Biochemist: The target is a MOSC domain-containing protein from the Terrabacteria group: MNGKLEHIHIAPSAGSPMQSLPSVEAVAGVGLTGDRYARREGFWKEDGEESRDVTLIEAEEIERLAAEAGIELGPGDSRRNLTTRGIRLNELVGKEFWIGSVLARATEVCEPCTHLVALTGKPVIKPLTHRGGLRADLLSSGRINLGDAVRVKA

The starting minibinder is: MIRIEFGILRVYIEAVSRYRLRAYVRYRDTGEFVMKFSIELGPSDDAATILEYLTIFLEPLEER

Backbone model:
Amino acid sequence: MNGKLEHIHIAPSAGSPMQSLPSVEAVAGVGLTGDRYARREGFWKEDGEESRDVTLIEAEEIERLAAEAGIELGPGDSRRNLTTRGIRLNELVGKEFWIGSVLARATEVCEPCTHLVALTGKPVIKPLTHRGGLRADLLSSGRINLGDAVRVKA
Amino acid sequence: MIRIEFGILRVYIEAVSRYRLRAYVRYRDTGEFVMKFSIELGPSDDAATILEYLTIFLEPLEER
């Protein structure tokens, strides 16, 4: 409907390369199977607002980074799990939304950090400030596939 | 929770974990809420890094 899932990436640990997948199992309250967040390698807080189940970024924001700042990021270099097209992720904050058949709740914008600068070797903090993607909790389980619709829950 | 002022903004900052800070931003004059954001820190990040994040993250929010 509004958006589509263009890329799926996971990494088994925080510093390991992102792996591109055509499909992945989403587990409610946990994350994407095989991903560093599902393995609980970072800090975990209660109250949904501290979500780390899954991260998303708009393909459009990656393209804007190249067009406006001259910074080229390939698929997966963003270190976000799900790359979308055709949906404004920032507008989802505080709302529930579908990733294919999986229900998620958007918790906050996923800001860039010095770790992302270290991994990419590129000055991404300023150009991605407040537009670096979205953090979400998974509210249901199921399989997520490339091409799945990404849409606000009505 | 730490309170700072940044131009027209008032910012409340808390540590949500060892490696994550949360900022709540309001206009100084009205108290109107502007935005909430998180700063993710690595083990090598220090106070200078935090100040750099705050400058970068807050400057765009001063545009009304």

Where do they meet?

Structural biologist: The binder's strands face target E108, R52 and R135, while its helix lies against target T114, I125, K126, T129 and H130. All structures and binding changes here are computed, not measured.

Biochemist: The first round is R22E/D45E. Binder R22 forms a salt bridge with target E108, and binder D45 hydrogen-bonds to target T114. Is this a better binder?

Structural biologist: No, it is predicted to be far poorer, with no reliable placement. Glutamate probably repels target E108, though either mutation could contribute. The start remains the working design, which changes only when a round improves on it.

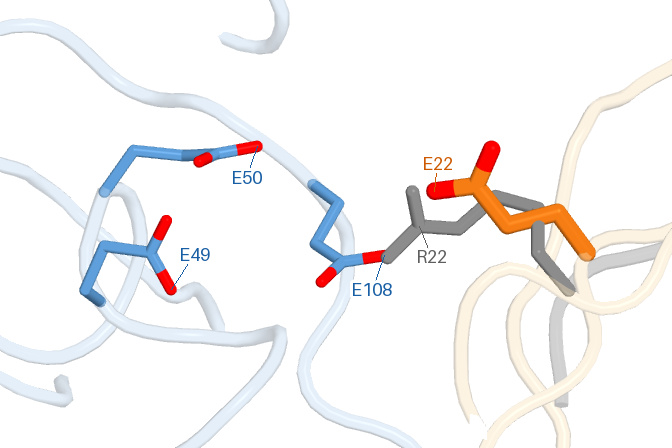
R22E near target E49, E50 and E108, with the old side chain gray, the new one orange and target residues blue. Here and below, any dashes link polar atoms that lie close in one sampled model; the text goes by what most predictions agree on, which may be fewer bonds.

Biochemist: What is the net effect of M35R/E62L? M35 rests on target H130; E62 has no steady partner.

Structural biologist: A predicted net loss. R35 still meets target H130, but binder L61 no longer does, suggesting that this patch prefers nonpolar neighbors.

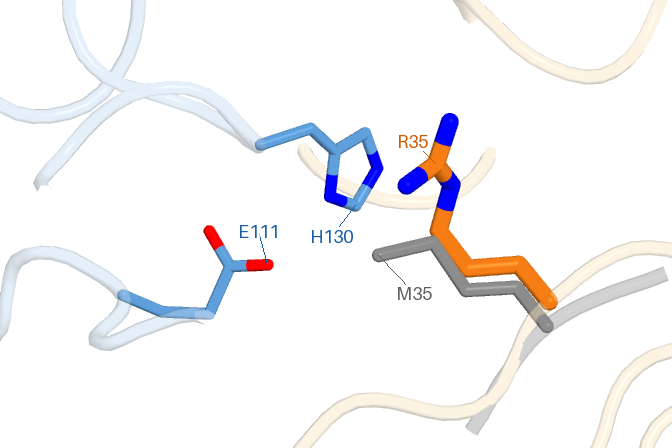
M35R beside target E111 and H130.

Biochemist: Is binding gained or reduced with R22H/F37Q? R22 pairs with target E108, and F37 covers target E111 and H130.

Structural biologist: Reduced, in the prediction, and the binder shifts. H22 only grazes target E50, while Q37 meets target E108, E111 and the V109 backbone. Binder positions 35 and 37 both leave H130, plausibly part of the cost.

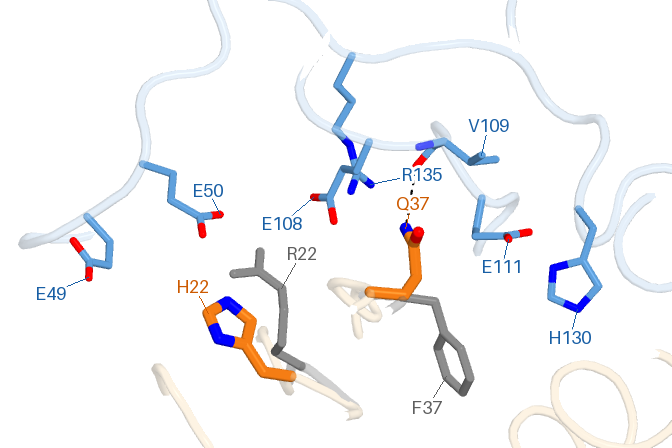
R22H/F37Q among target E50, E108, V109, E111 and H130.

Biochemist: What happens with F37Y/F57V? Both phenylalanines touch target E111 and H130, and F57 also reaches target T129.

Structural biologist: Predicted binding decreases sharply, leaving no dependable pose. An added hydroxyl and a missing ring could each disturb the packing around target H130.

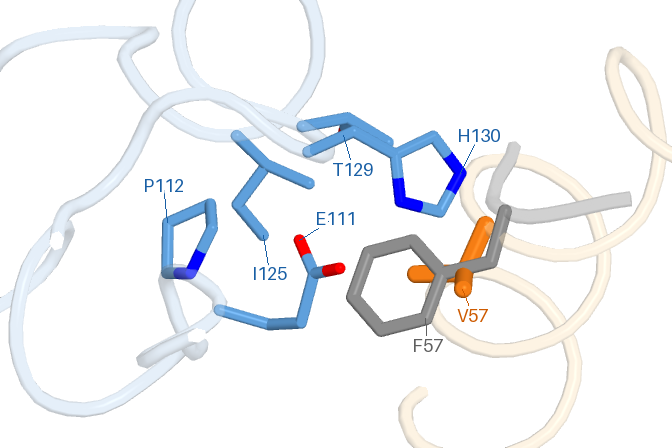
F57V near target E111, T129 and H130.

Biochemist: Does V16T/R20A make a better binder? V16 has no steady contact, and R20 sits near the like charges of target R52 and R135.

Structural biologist: No, a much poorer one is predicted, without a convincing pose. Removing apparent repulsion is not enough; perhaps position 20 needs length, or threonine unsettles its strand.

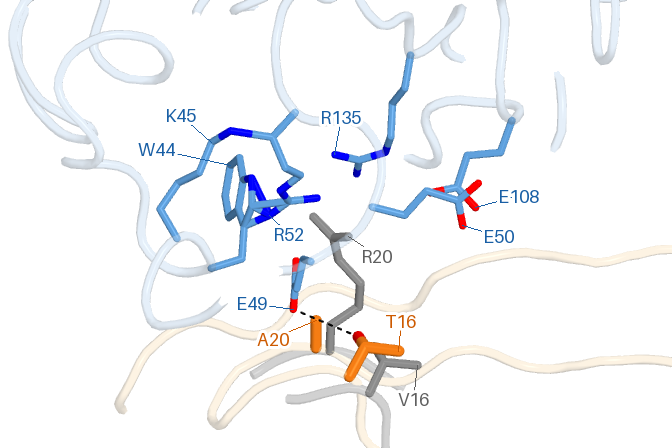
V16T/R20A near target E50, R52, E108 and R135.

Biochemist: V16A/S38R changes that valine and the serine that hydrogen-bonds to target E108. What is the net effect?

Structural biologist: A large computed loss. A16 brushes target G48 and E49. R38 bridges to target E108 but crowds target R52 and R135, where repulsion may outweigh the new pairing.

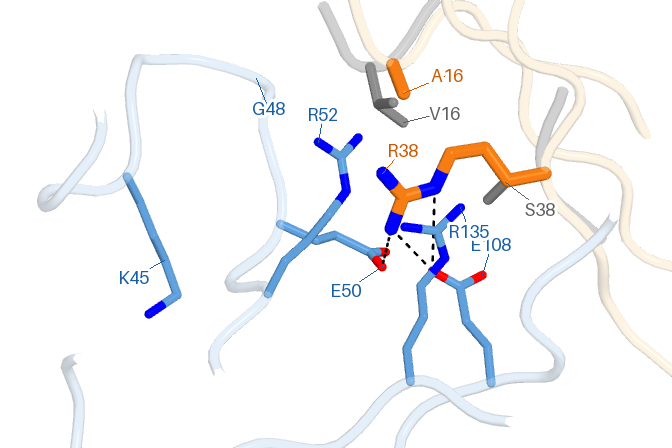
V16A/S38R with target G48, R52, E108 and R135.

Biochemist: In F37Y/I56L, F37 starts against target E111 and H130, and I56 against target I125 and K126. Is binding gained or reduced?

Structural biologist: Greatly reduced, by prediction, and the placement becomes uncertain. Both changes are conservative, so at least one site may demand a close fit.

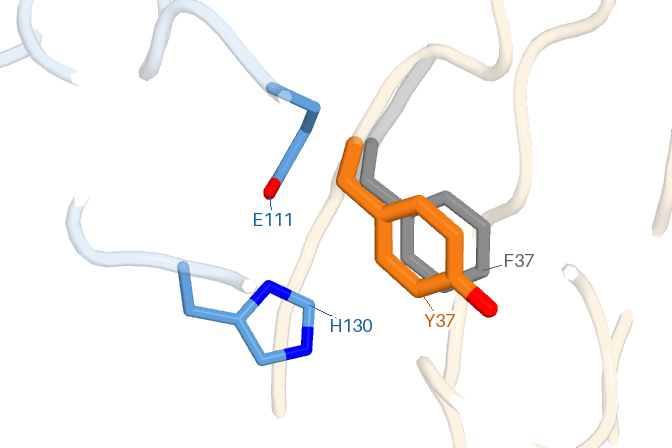
F37Y beside target E111 and H130.

Biochemist: What happens with E40M/D45K? E40 bridges to target R52 and R135, and D45 bonds to target T114.

Structural biologist: Modelled binding decreases. M40 lies against target W44 and C113, and K45 finds no lasting partner. Nonpolar packing apparently cannot repay the lost polar contacts.

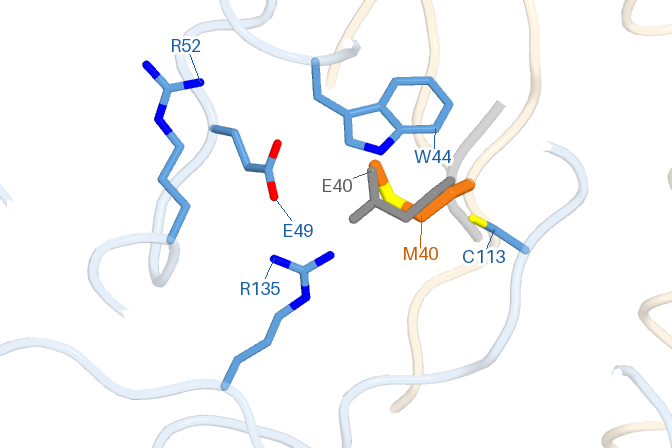
E40M among target W44, R52, C113 and R135.

Biochemist: R20L/S38G replaces the arginine near target R52 and R135 and the serine bonded to target E108. Is that better?

Structural biologist: No, it is predicted to be poorer. L20 touches target R135, and G38 makes backbone hydrogen bonds with target V109 and E111. However, the binder's helix loses packing against target K126 and H130, which may matter more.

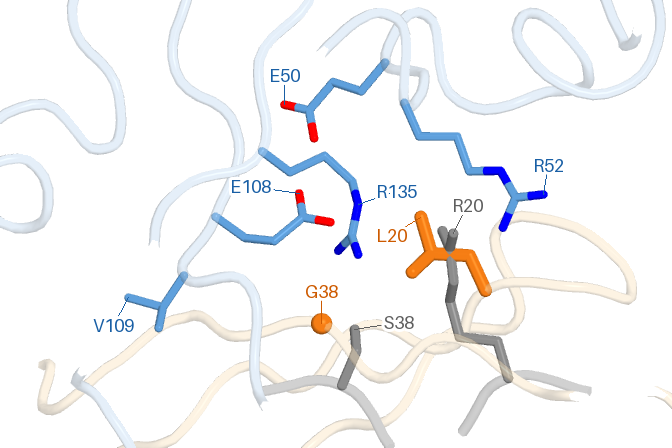
R20L/S38G near target R52, E108, V109 and R135.

Biochemist: And the net effect of V16W/R20K, changing the partnerless valine and that same arginine?

Structural biologist: A predicted loss. W16 skims target E50, while K20 gains a salt bridge with target E108 and stays near R135. These contacts don't explain the decline.

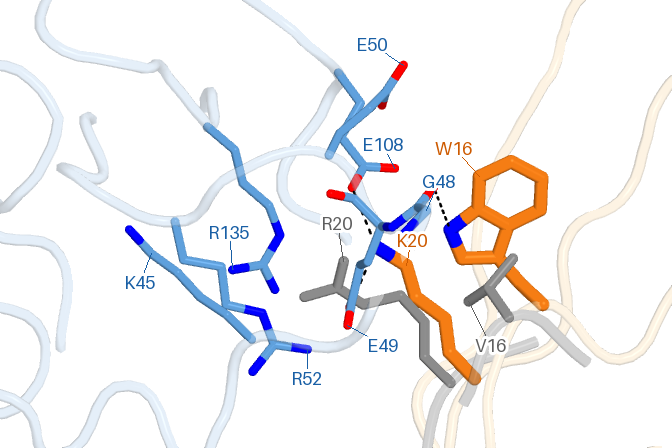
V16W/R20K near target E50, E108 and R135.

Biochemist: Is binding gained or reduced with V11A/E40D? V11 has no steady contact; E40 pairs with target R52 and R135 and touches C113.

Structural biologist: Gained, in the prediction, so both mutations enter the working design. D40 keeps the bridge to target R135 and meets W44, while A11 stays out of contact. The shorter acid may fit better, though its effect isn't isolated.

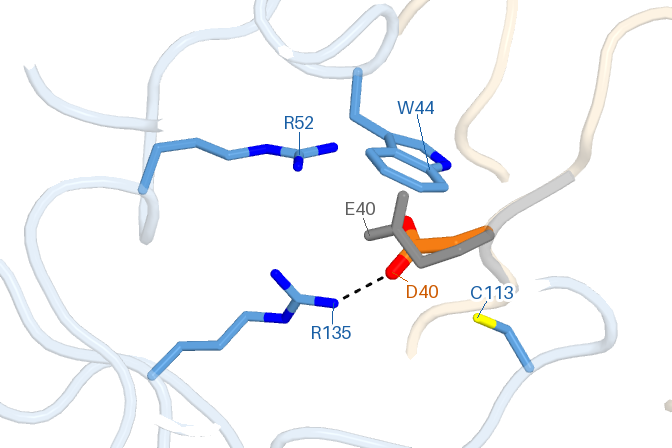
E40D among target W44, R52, C113 and R135.

Biochemist: What happens with F57L/L61N? F57 lies against target E111, T129 and H130, and L61 against that same histidine.

Structural biologist: Expected binding falls steeply. L57 retains target T129 and a backbone hydrogen bond to H130, but N61 merely grazes target K126 and T129. Neither side chain now covers the histidine, a likely cause.

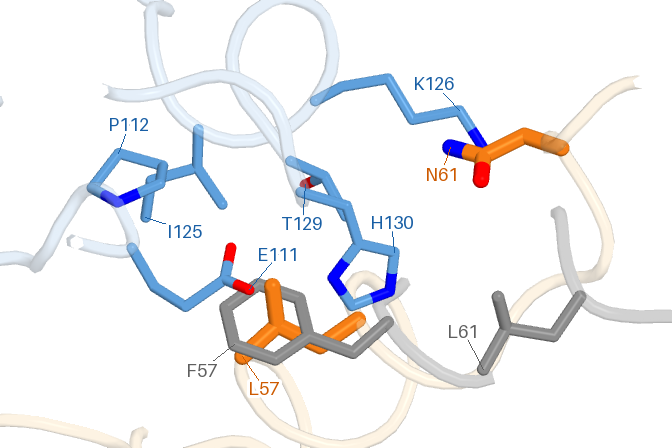
F57L/L61N near target E111, K126, T129 and H130.

Biochemist: Is R22Q/F57L better? R22 now bridges to target E50 and E108, and F57 has the same three partners.

Structural biologist: No, it is predicted to be far poorer. Q22 scarcely reaches either acid, whereas L57 keeps all three partners. Lost charge pairing is a plausible reason, but leucine may also fill the space less well.

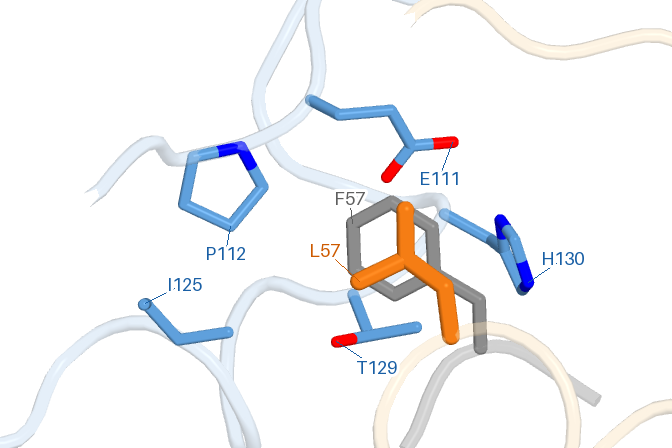
F57L beside target E111, T129 and H130.

Biochemist: What is the net effect of R20K/G42T? R20 still neighbors target R52 and R135, and G42, in a loop, has no steady partner.

Structural biologist: A predicted gain, and both are carried forward. K20 bridges to target E108, and T42 rests on target H115. Since R20K lost ground alongside V16W, the accompanying mutation or the background seems to matter.

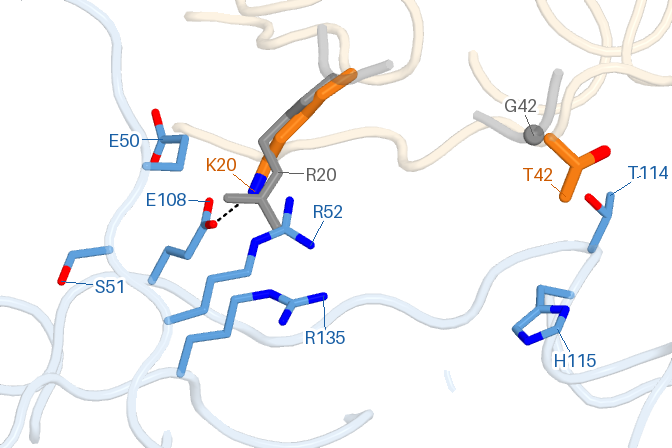
R20K/G42T with target R52, E108, H115 and R135.

Biochemist: With R22K/D45P, R22 starts paired with target E108, and D45 bonded to target T114. Gained or reduced?

Structural biologist: Predicted binding is greatly reduced. K22 pairs with target E50 instead, P45 has no stable contact, and binder T42 leaves target H115. Proline may distort the loop, and lysine may be an imperfect substitute for arginine.

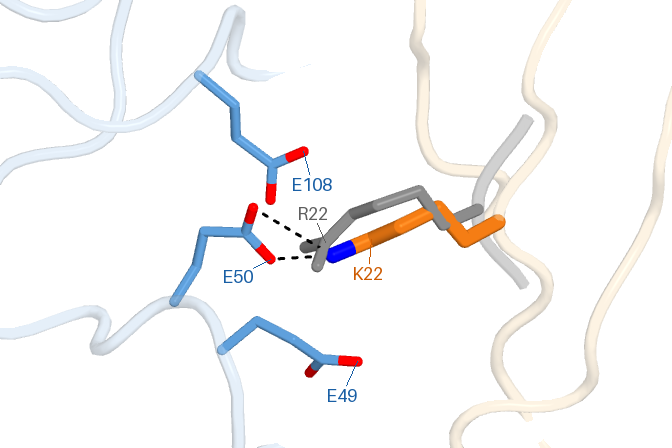
R22K near target E49, E50 and E108.

Biochemist: What happens with R22N/F37Y, at the bridge to target E108 and the ring against target E111 and H130?

Structural biologist: Computed binding drops sharply, and no trustworthy pose emerges. Every variant containing F37Y behaves this way, which casts suspicion on the hydroxyl, although it never appears alone.

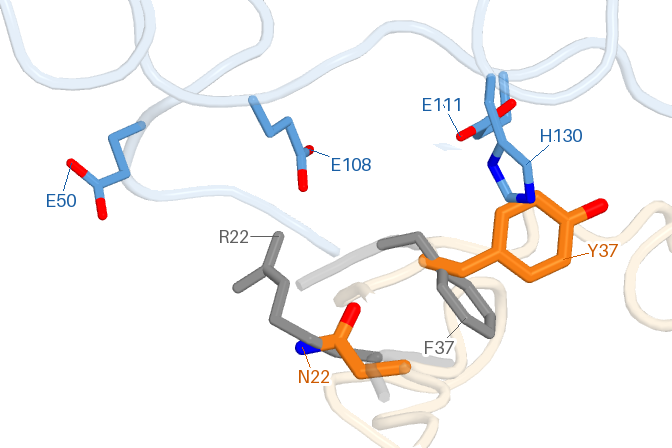
R22N/F37Y with target E50, E108, E111 and H130.

Biochemist: Is Y53L/E62N a better binder? Y53 touches target C113, T114 and I125 and hydrogen-bonds to the T114 backbone; E62 has no regular partner.

Structural biologist: Yes, it is predicted to be better, and both mutations stay. L53 touches only target I125, and N62 remains unengaged. Binder F57 now also reaches I125, and binder S17 meets target D47. A smaller residue at 53 may let the binder settle, though N62 could contribute.

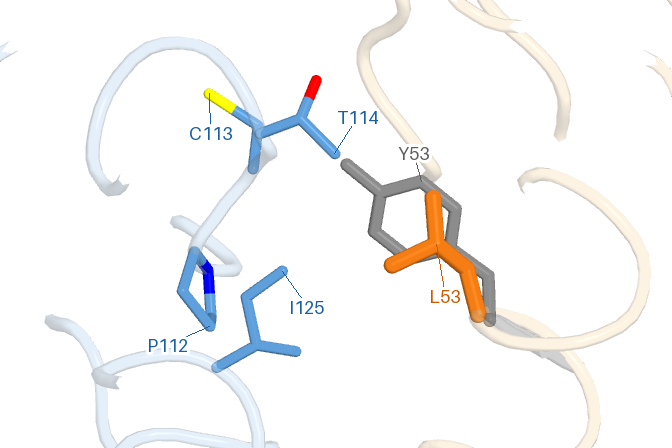
Y53L near target P112, C113, T114 and I125.

Biochemist: Which design is best overall?

Structural biologist: The one carrying V11A/R20K/E40D/G42T/Y53L/E62N, predicted to bind far better than the start, with a confidently modelled interface: MIRIEFGILRAYIEAVSRYKLRAYVRYRDTGEFVMKFSIDLTPSDDAATILELLTIFLEPLNER

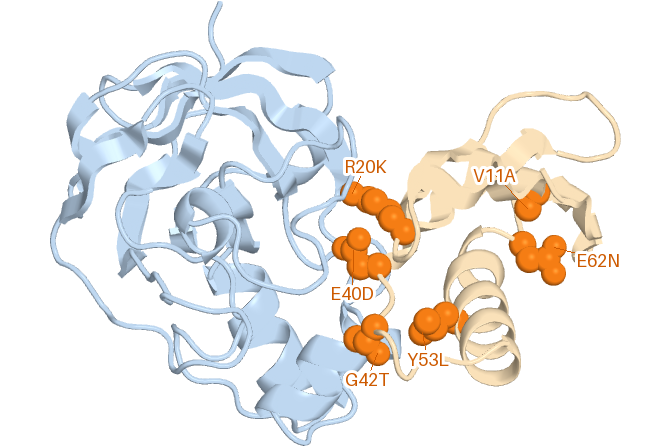
The final complex, with the target pale blue, the binder pale orange and side chains that differ from the start as orange spheres.

Biochemist: So what does this target want from a binder?

Structural biologist: The predictions favor nonpolar cover around target H130, supplied by binder M35, F37, F57 and L61, with binder L53 and I56 against target I125.

Across the charged patch, they favor a short acid at binder position 40, facing target R52 and R135, and positive side chains at 20 and 22. In the final model, binder K20 pairs with target E50 and E108, and binder R22 with E50. Small polar residues complete the interface: binder S17 at target D47, S38 at target E108, T42 at target F43 and H115, and D45 at target T114.

They disfavor polar replacements around target H130, a smaller residue at binder position 57, arginine or glycine at 38, replacing R22, and removing the acids at 40 and 45. Because the mutations come in pairs, each single-position preference remains an inference.